# Side-chain substitutions in a nanobody against ribosomal protein L30

An exposed β-sheet poses an awkward chemical problem: a binder must cover a shallow surface on which hydrophobic side chains, charges and backbone polar groups lie close together. The site considered here, mainly strands and adjoining loops, belonged to bacterial 50S ribosomal protein L30. The binder was a 125-residue nanobody.

Target sequence: MTKTTTGKGMGKMVRVTQVRSAIGGTTRQRESLRGLGLRRIGASAIVQDNPANRGLIRRVQHLLAVEE

Starting nanobody: QVQLVESGGGSVQAGGSLRLSCAASGSTSSIVAMGWFRQAPGKEREGVAALNVGSGNTYYANSVKGRFTVSLDNAKNTVYLQMNSLKPEDTALYYCAAFVTSYYSSPGVSFLDYWGQGTQVTVSA

Co-folded model of the target and the binder:
């Protein structure tokens, strides 16, 4: 069985983990984490690879570990 | 280590329903998402539905939206796939997957996937 690179079905998904604190960050950064479903260090989620989620990831990329 | 046990597959006529179950055991606190995938003969495996454990957010393939529902019973560490209005094209081997992230491991984050053995769903016209 091979992994699909096209992400058929649900489409391509991205795995994100919050690895740094949002303390001292901006409201926009905290909202971006909330949009990704991340609430604290160690939280993880899968999200769809679309422009909206990529924007969220970019805004808090310094707080995340990202697996594509 | 996570072990996944699938059940609930079988044969039904088009228009029928089935409910798949996937019980997780082992180091289940590290599971961040669970999902269902399927592979029909001659086709590539495709993602059918997934659920984030923390947020409860769900995702579905367009081909199953409105017909399938993924849900989680946290107390039992069991994910379900309710499949309604089944069509012959839903015939496939259905796999459960658990997506694990370990923040504890050096160097920082480990991304691991665990898979069940699969359960057959056959939908006759």
């Amino acid at each position: 069985m091979t992994k699909t690179t096209t992400g058929k079905g649900m489409g391509k998904m991205v795995r994100v983990t919050q690895v740094r604190s949002a303390i001292g960050g901006t409201t926009r950064q905290r909202e971006s984490l909330r949009g990704l479903g991340l609430r604290r260090i160690g939280a993880s989620a899968i999200v769809q690879d679309n422009p909206a989620n990529r924007g969220l990831i970019r805004r808090v990329q310094h707080l995340l570990a990202v697996e594509e | 280590q996570v072990q996944l046990v699938e059940s609930g597959g079988g044969s039904v006529q088009a228009g029928g329903s089935l409910r798949l179950s996937c019980a997780a055991s082992g180091s289940t606190s590290s599971i961040v998402a669970m999902g269902w995938f399927r592979q029909a003969p001659g086709k590539e495996r495709e993602g059918v539905a997934a659920l984030n454990v923390g947020s409860g957010n769900t995702y579905y393939a367009n081909s199953v939206k409105g017909r399938f529902t993924v849900s989680l019973d946290n107390a039992k560490n069991t994910v379900y796939l309710q499949m309604n209005s089944l069509k012959p094209e839903d015939t496939a081997l259905y796999y459960c997957a658990a997506f694990v992230t370990s923040y504890y491991s050096s160097p920082g984050v480990s991304f691991l996937d665990y898979w069940g053995q699969g359960t057959q769903v056959t939908v006759s016209a």

All structures and changes in binding described below were predicted by computation, and none was measured. Residues were numbered sequentially along each chain rather than by an antibody scheme.

In the starting complex, the binder's CDR1 rested on target Ser44 and Ile46. Its CDR2 and adjacent framework met the target's Lys8–Met13 segment and the Ala45–Gln48 strand, while CDR3 spread around target Arg15. Each design was made from the current lead and compared with it.

## Ser55Asn

Ser55Asn, in the binder's CDR2, increased predicted affinity. The serine had made no lasting contact, whereas the asparagine hydrogen-bonded to the backbone of target Gly37. Its longer amide side chain probably reached a polar group that the hydroxyl could not.

Elsewhere, binder Val32 gained contact with target Ala45, while binder Thr101 loosened from target Thr17 and Ser44 and binder Val109 left Thr17. This design became the current lead.

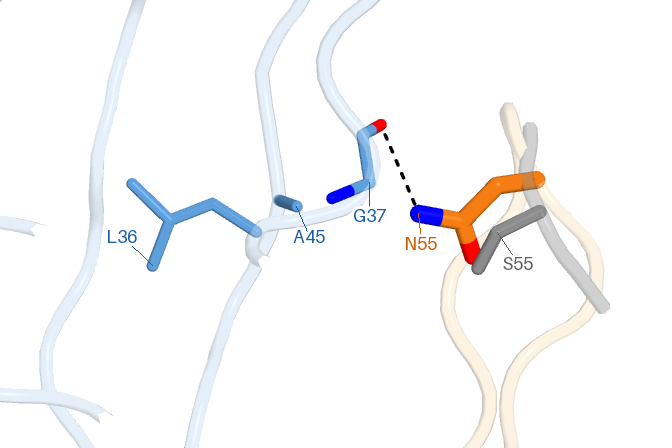
Ser55Asn near target Leu36, Gly37 and Ala45, with the old side chain gray, the new one orange and target residues blue. The close-ups each come from a single predicted structure, whose polar contacts are dashed; the description keeps to bonds found in a majority of the models.

## Phe111Trp

Phe111Trp, in CDR3, outperformed the current lead in silico. The phenylalanine had lain against target Arg15 and Glu67. Tryptophan kept both contacts and extended to target Ser44 and Ile46, and binder Val109 regained target Thr17. The larger indole plausibly bridged more of the sheet while still offering an aromatic face to the arginine. Trp111 was carried forward with Asn55.

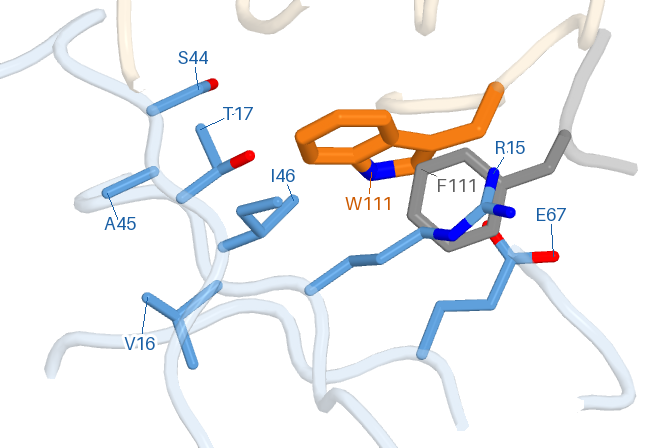
Phe111Trp with target Arg15, Ser44, Ile46 and Glu67.

## Val32His/Thr101Ile/Tyr103Arg/Asp113Glu

Val32His/Thr101Ile/Tyr103Arg/Asp113Glu was far less likely to bind, by the model, and could not be placed reliably on the target. In the lead, binder Val32 had fitted against target Ser44 and Ala45, and binder Asp113 had formed a salt bridge with target Arg15. Binder Thr101 had only grazed the surface, and Tyr103 had no stable contact in that lead. Added bulk at 32 or a longer acid at 113 might have upset the fit, but this design could not separate the causes.

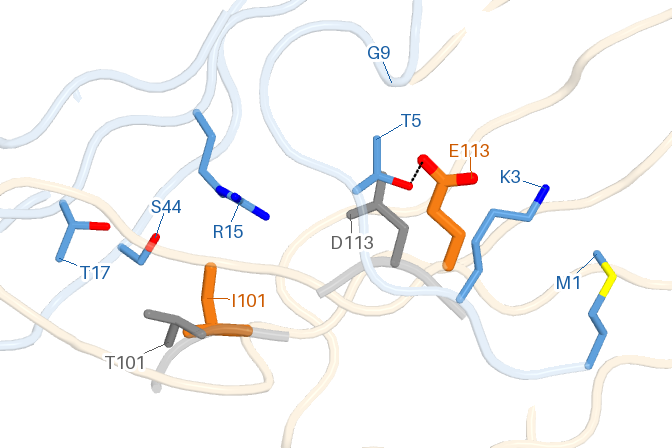
Asp113Glu and Thr101Ile, with target residues including Arg15, Thr17 and Ser44.

## Asn55Ser/Thr101Val/Ser102Gly/Trp111Phe

A large predicted loss followed Asn55Ser/Thr101Val/Ser102Gly/Trp111Phe. Ser55 lacked the hydrogen bond to target Gly37, Phe111 no longer reached target Ser44 or Ile46, and binder Val32 lost target Ala45. Positions 101 and 102 remained peripheral, and a new bond from binder Tyr103 to the backbone of target Gly42 did not compensate. Reversal of both earlier gains was the likeliest explanation.

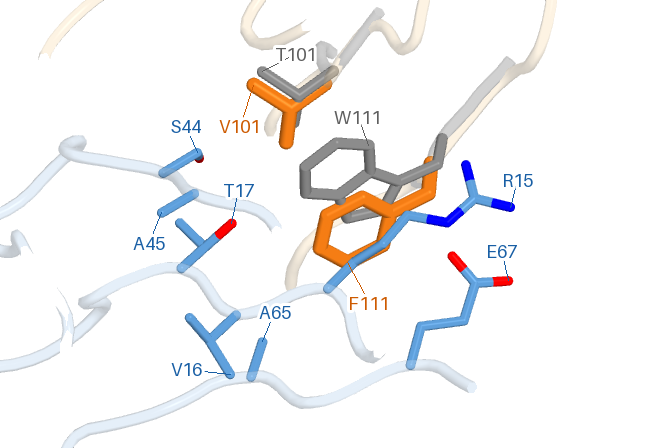
Trp111Phe and Thr101Val near target Arg15, Thr17, Ser44 and Glu67.

## Thr101Val

Thr101Val alone left predicted affinity essentially unchanged. Both side chains only brushed target Thr17 and Ser44. Valine keeps threonine's branched shape but has a methyl in place of the hydroxyl, so that hydroxyl apparently contributed little at this CDR3 position. The current lead was retained.

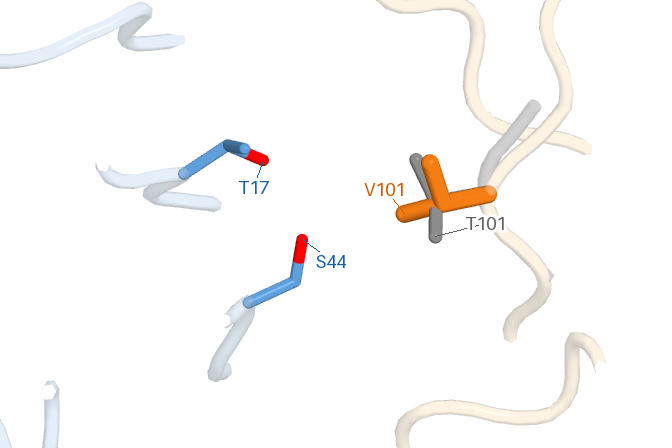
Thr101Val beside target Thr17 and Ser44.

## Ala33Gly/Thr101Val/Trp111Leu/Asp113Arg

With Ala33Gly/Thr101Val/Trp111Leu/Asp113Arg, predicted affinity decreased sharply, and no dependable complex emerged. Glycine removed the methyl group that had touched target Ile46, leucine replaced the broad indole, and arginine put a positive charge where the binder had paired with target Arg15. Any of these three could have contributed, whereas Thr101Val had been neutral alone.

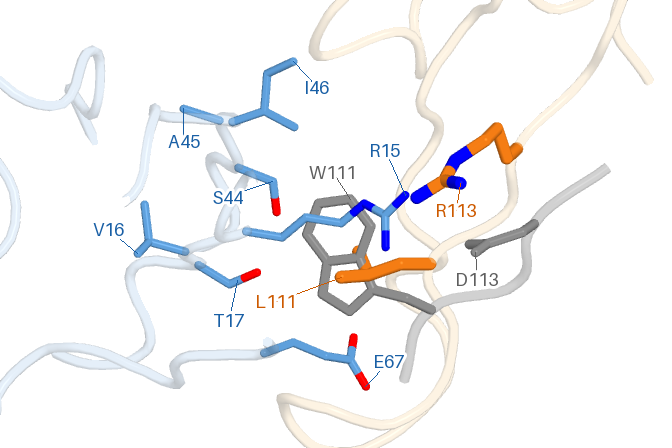
Trp111Leu and Asp113Arg with target Arg15, Ser44, Ile46 and Glu67.

## Ser106Pro

Ser106Pro underperformed the current lead in silico. Neither residue at this CDR3 position held a contact with the target, yet the pose shifted. Binder Val100 gained a hydrogen bond to target Arg15, and binder Thr101 and Ser102 gained bonds to target Glu67. Meanwhile, binder Glu46 lost target Gly9, and binder Val109 lost target Thr17.

Proline restricts the backbone and may have reshaped the loop. Additional hydrogen bonds did not by themselves make a better predicted interface.

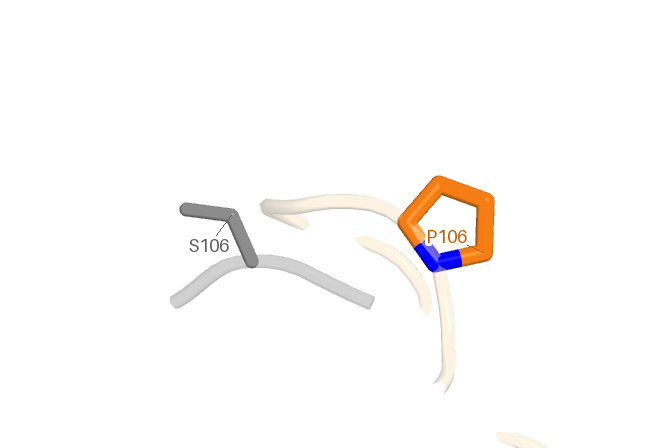
Ser106Pro, with the old binder superposed on the new pose and no target residue near enough to be drawn.

## Asn52Ile

The single CDR2 substitution Asn52Ile produced a large predicted loss and left the binding mode unresolved. The asparagine had lain against target Ala45 and hydrogen-bonded to the backbone of target Ile46. Isoleucine is similar in size but branched and nonpolar. This stretch of target strand therefore seemed to need a polar partner, despite its hydrophobic side chains.

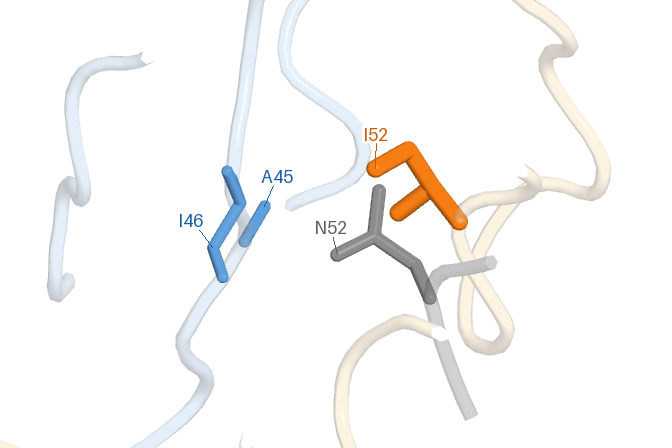
Asn52Ile beside target Ala45 and Ile46.

## Ala50Pro/Tyr59Ala/Thr101Leu/Tyr103Phe

Ala50Pro/Tyr59Ala/Thr101Leu/Tyr103Phe fell far below the current lead in silico, with no trustworthy pose. Binder Ala50 had touched target Met10, and binder Tyr59 had covered target Met13 and Gln48 while bonding to the Ile46 backbone. Losing that ring, or putting proline into a nanobody strand, seemed more likely to matter than the changes at the lightly engaged 101 and 103, although none was isolated.

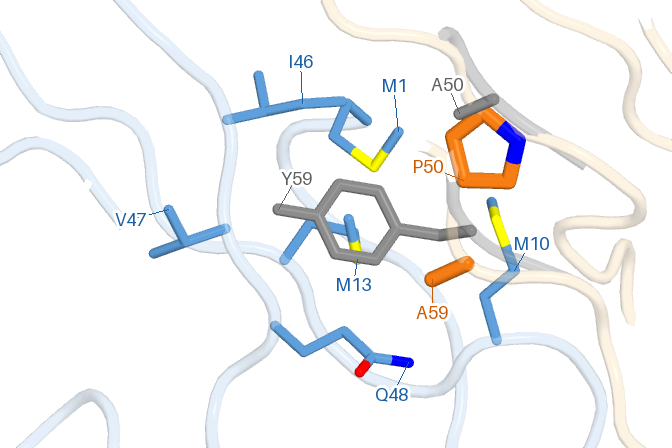
Tyr59Ala and Ala50Pro, superposed on the lead's pose, with target Met10, Met13, Ile46 and Gln48.

## Val32Thr/Ala50Ile/Asn52Ser/Tyr103Leu

The model rated Val32Thr/Ala50Ile/Asn52Ser/Tyr103Leu much less likely to bind and found no convincing placement. Serine at 52 was polar but perhaps too short to reach the backbone of target Ile46. Threonine added a hydroxyl beside target Ser44 and Ala45, and isoleucine added bulk beside target Met10. The individual effects, including that of Tyr103Leu, remained unknown.

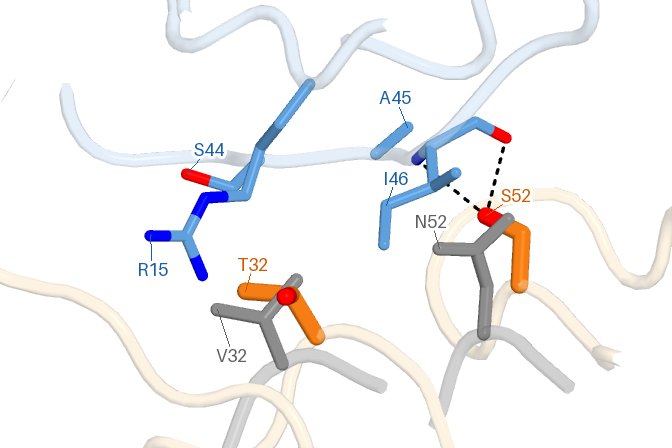
Val32Thr and Asn52Ser near target Ser44, Ala45 and Ile46.

## Thr101Val/Pro107Ser/Gly108Ser/Trp111Phe

Predicted affinity decreased markedly for Thr101Val/Pro107Ser/Gly108Ser/Trp111Phe. Phe111 lay against target Arg15 and Ala65–Glu67 but gave up Ser44 and Ile46. Binder Val32 lost target Ala45, and binder Val109 lost target Thr17. Ser107 merely skimmed target Val19 and Arg20, and Ser108 made no lasting contact.

New contacts from binder Tyr59 to target Ile46 and from binder Tyr103 to target Gly42 did not offset this. The result agreed with a preference for tryptophan at 111, though replacing the flexible Gly108 might also have strained the loop.

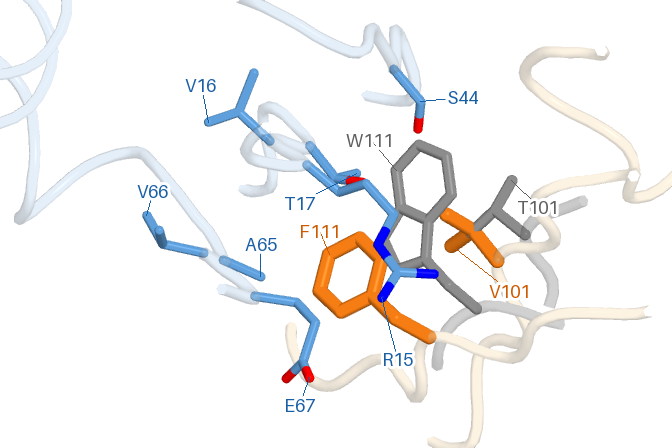
Trp111Phe and Thr101Val with target Arg15, Thr17, Ala65 and Glu67.

## Val32His

Val32His, in CDR1, caused a large predicted loss on its own, and the binder could no longer be positioned with confidence. The compact valine had sat against target Ser44 and Ala45, where a larger, polar imidazole probably did not fit. This substitution could thus have accounted for the loss in the earlier combination containing it.

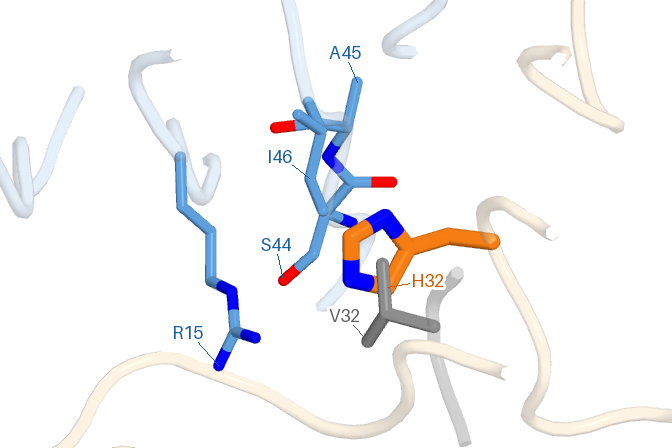
Val32His near target Arg15, Ser44, Ala45 and Ile46.

## Asn52Val/Phe99Leu/Trp111Phe/Asp113Val

Asn52Val/Phe99Leu/Trp111Phe/Asp113Val underperformed severely in silico and gave no credible complex. The two valines could supply neither the hydrogen bond to target Ile46 nor the salt bridge to target Arg15. The ring at 111 also shrank, and binder Phe99, which had only grazed Arg15, lost its aromatic character. Several losses probably overlapped.

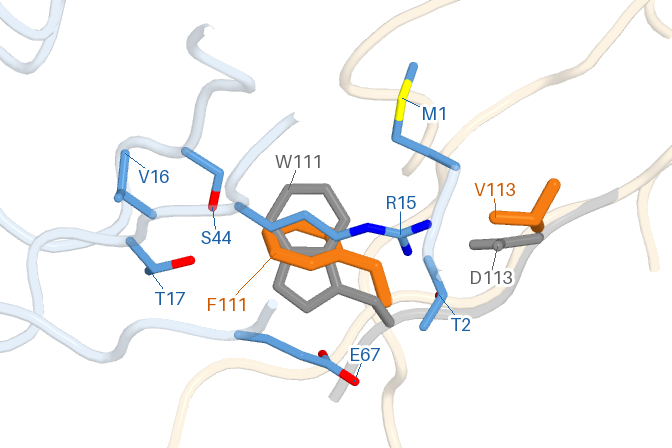
Trp111Phe and Asp113Val, superposed on the lead's pose, with target Arg15, Thr17, Ser44 and Glu67.

## Val32Lys/Ala33Gly/Tyr59Leu/Tyr103His

For Val32Lys/Ala33Gly/Tyr59Leu/Tyr103His, the predicted loss was large and the pose uncertain. Lysine brought length and charge to a position that had already responded poorly to histidine. Glycine removed the methyl against target Ile46, and leucine lacked the hydroxyl with which binder Tyr59 had reached that residue's backbone. None of these effects, nor that of Tyr103His, could be singled out.

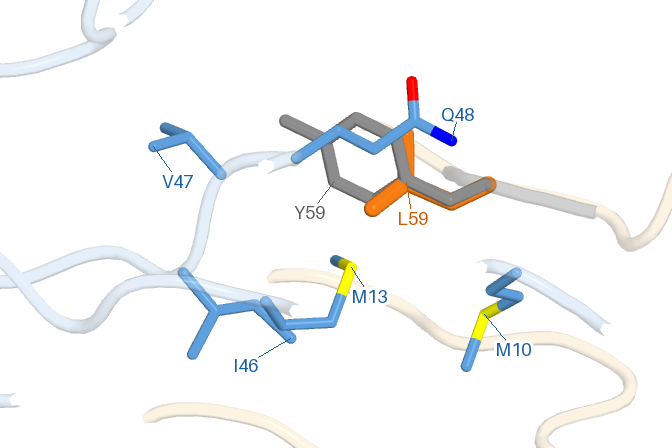
Tyr59Leu, superposed on the lead's pose, with target Met10, Met13, Ile46 and Gln48.

## Ala50Val/Thr101Val/Pro107Ser/Leu112Lys

Ala50Val/Thr101Val/Pro107Ser/Leu112Lys gave a predicted gain. Binder Ala50 had touched only target Met10, whereas Val50 also reached Met13. Binder Asn55 now packed against target Gly37, and binder Tyr59 gained target Val47 while losing its hydrogen bond to Ile46. Binder Phe37 lost contact with target Met10.

Val101 remained marginal, and positions 107 and 112 had no persistent contact before or after. A modestly larger hydrophobic group against the two methionines was therefore the most plausible source of the gain, but Ala50Val was not tested alone. All four substitutions passed into the current lead.

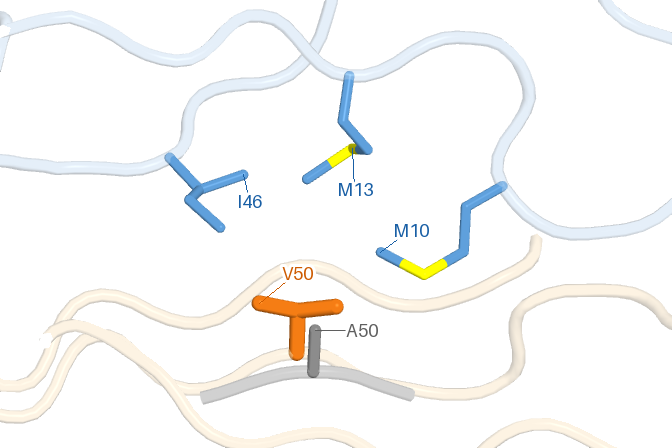
Ala50Val with target Met10, Met13 and Ile46.

## Trp111Asp

Trp111Asp made binding far less likely, by the model, and no reliable pose was obtained. The indole had spanned target Arg15, Ser44, Ile46 and Glu67. Aspartate might in principle have paired with the arginine, but it removed most of the packing surface and brought a negative charge near the glutamate. Broad aromatic coverage appeared to matter more here than an opposite charge.

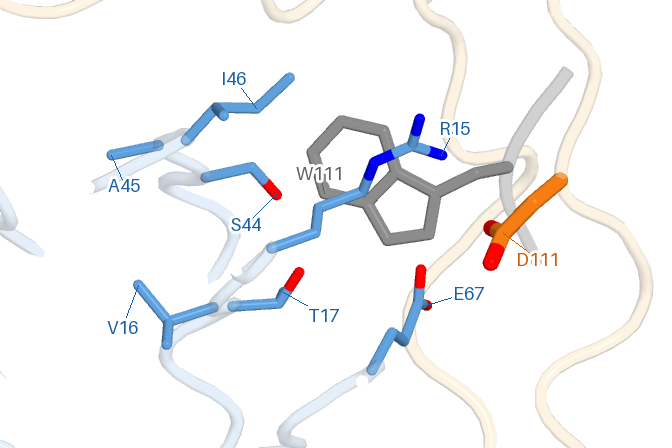
Trp111Asp among target Arg15, Ser44, Ile46 and Glu67.

## Asn52Val/Tyr104Gln/Val109Tyr/Trp111Asp

Asn52Val/Tyr104Gln/Val109Tyr/Trp111Asp showed a steep decrease in predicted affinity, without a well-defined complex. Trp111Asp had sufficed for such a loss, and Val52 could not reproduce the side-chain hydrogen bond to target Ile46. In the lead, binder Tyr104 had covered target Thr17, Val19 and Gly42, and binder Val109 had met target Thr17 and Ala65. Any effect of changing those two residues was masked.

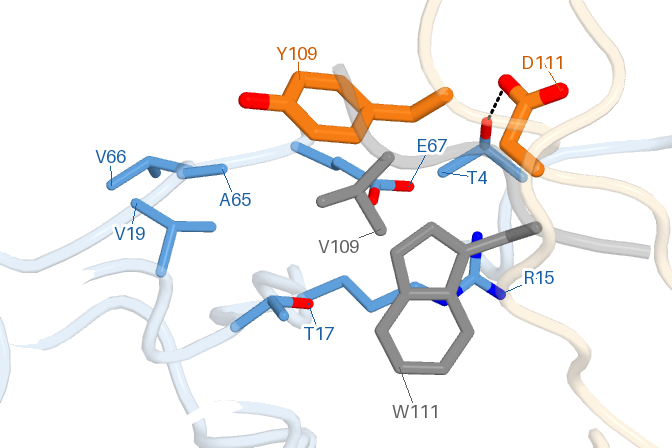
Trp111Asp and Val109Tyr with target Arg15, Thr17, Val19, Ala65 and Glu67.

## The resulting nanobody and the preferences of the site

The best design overall carried Ala50Val/Ser55Asn/Thr101Val/Pro107Ser/Phe111Trp/Leu112Lys. It far outperformed the starting nanobody in silico, and its interface was predicted with confidence.

Final nanobody: QVQLVESGGGSVQAGGSLRLSCAASGSTSSIVAMGWFRQAPGKEREGVAVLNVGNGNTYYANSVKGRFTVSLDNAKNTVYLQMNSLKPEDTALYYCAAFVVSYYSSSGVSWKDYWGQGTQVTVSA

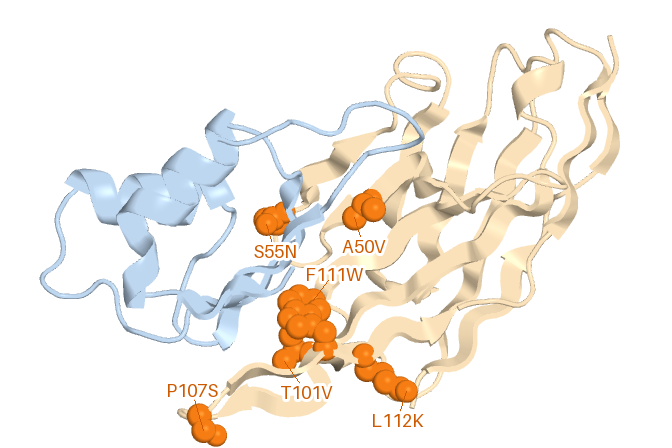
The whole final complex, with the target pale blue, the binder pale orange and side chains that differ from the start as orange spheres.

Single substitutions gave the clearest evidence at four binder positions. The predictions favored tryptophan at 111, spanning target Arg15, Ser44, Ile46 and Glu67, and a compact valine at 32, against target Ser44 and Ala45. They also favored asparagines at 52 and 55, which bonded to the backbone of target Ile46 and Gly37, respectively.

Support was less direct for valine at binder position 50 against the target methionines, for Ala33 against target Ile46, for an aromatic Tyr59 over target Met13, Val47 and Gln48, and for Asp113 opposite target Arg15. Binder Tyr104 and Val109 covered the surface around target Thr17, but were never varied alone. Position 101 accepted threonine or valine about equally.

The predictions disfavored a bulky polar residue at binder position 32, a branched hydrophobe at 52, a smaller or acidic side chain at 111, and proline at 106, even though that position lay off the interface. Overall, they favored closely fitted hydrophobic and aromatic groups over the target's side chains, with amides placed to meet its exposed backbone.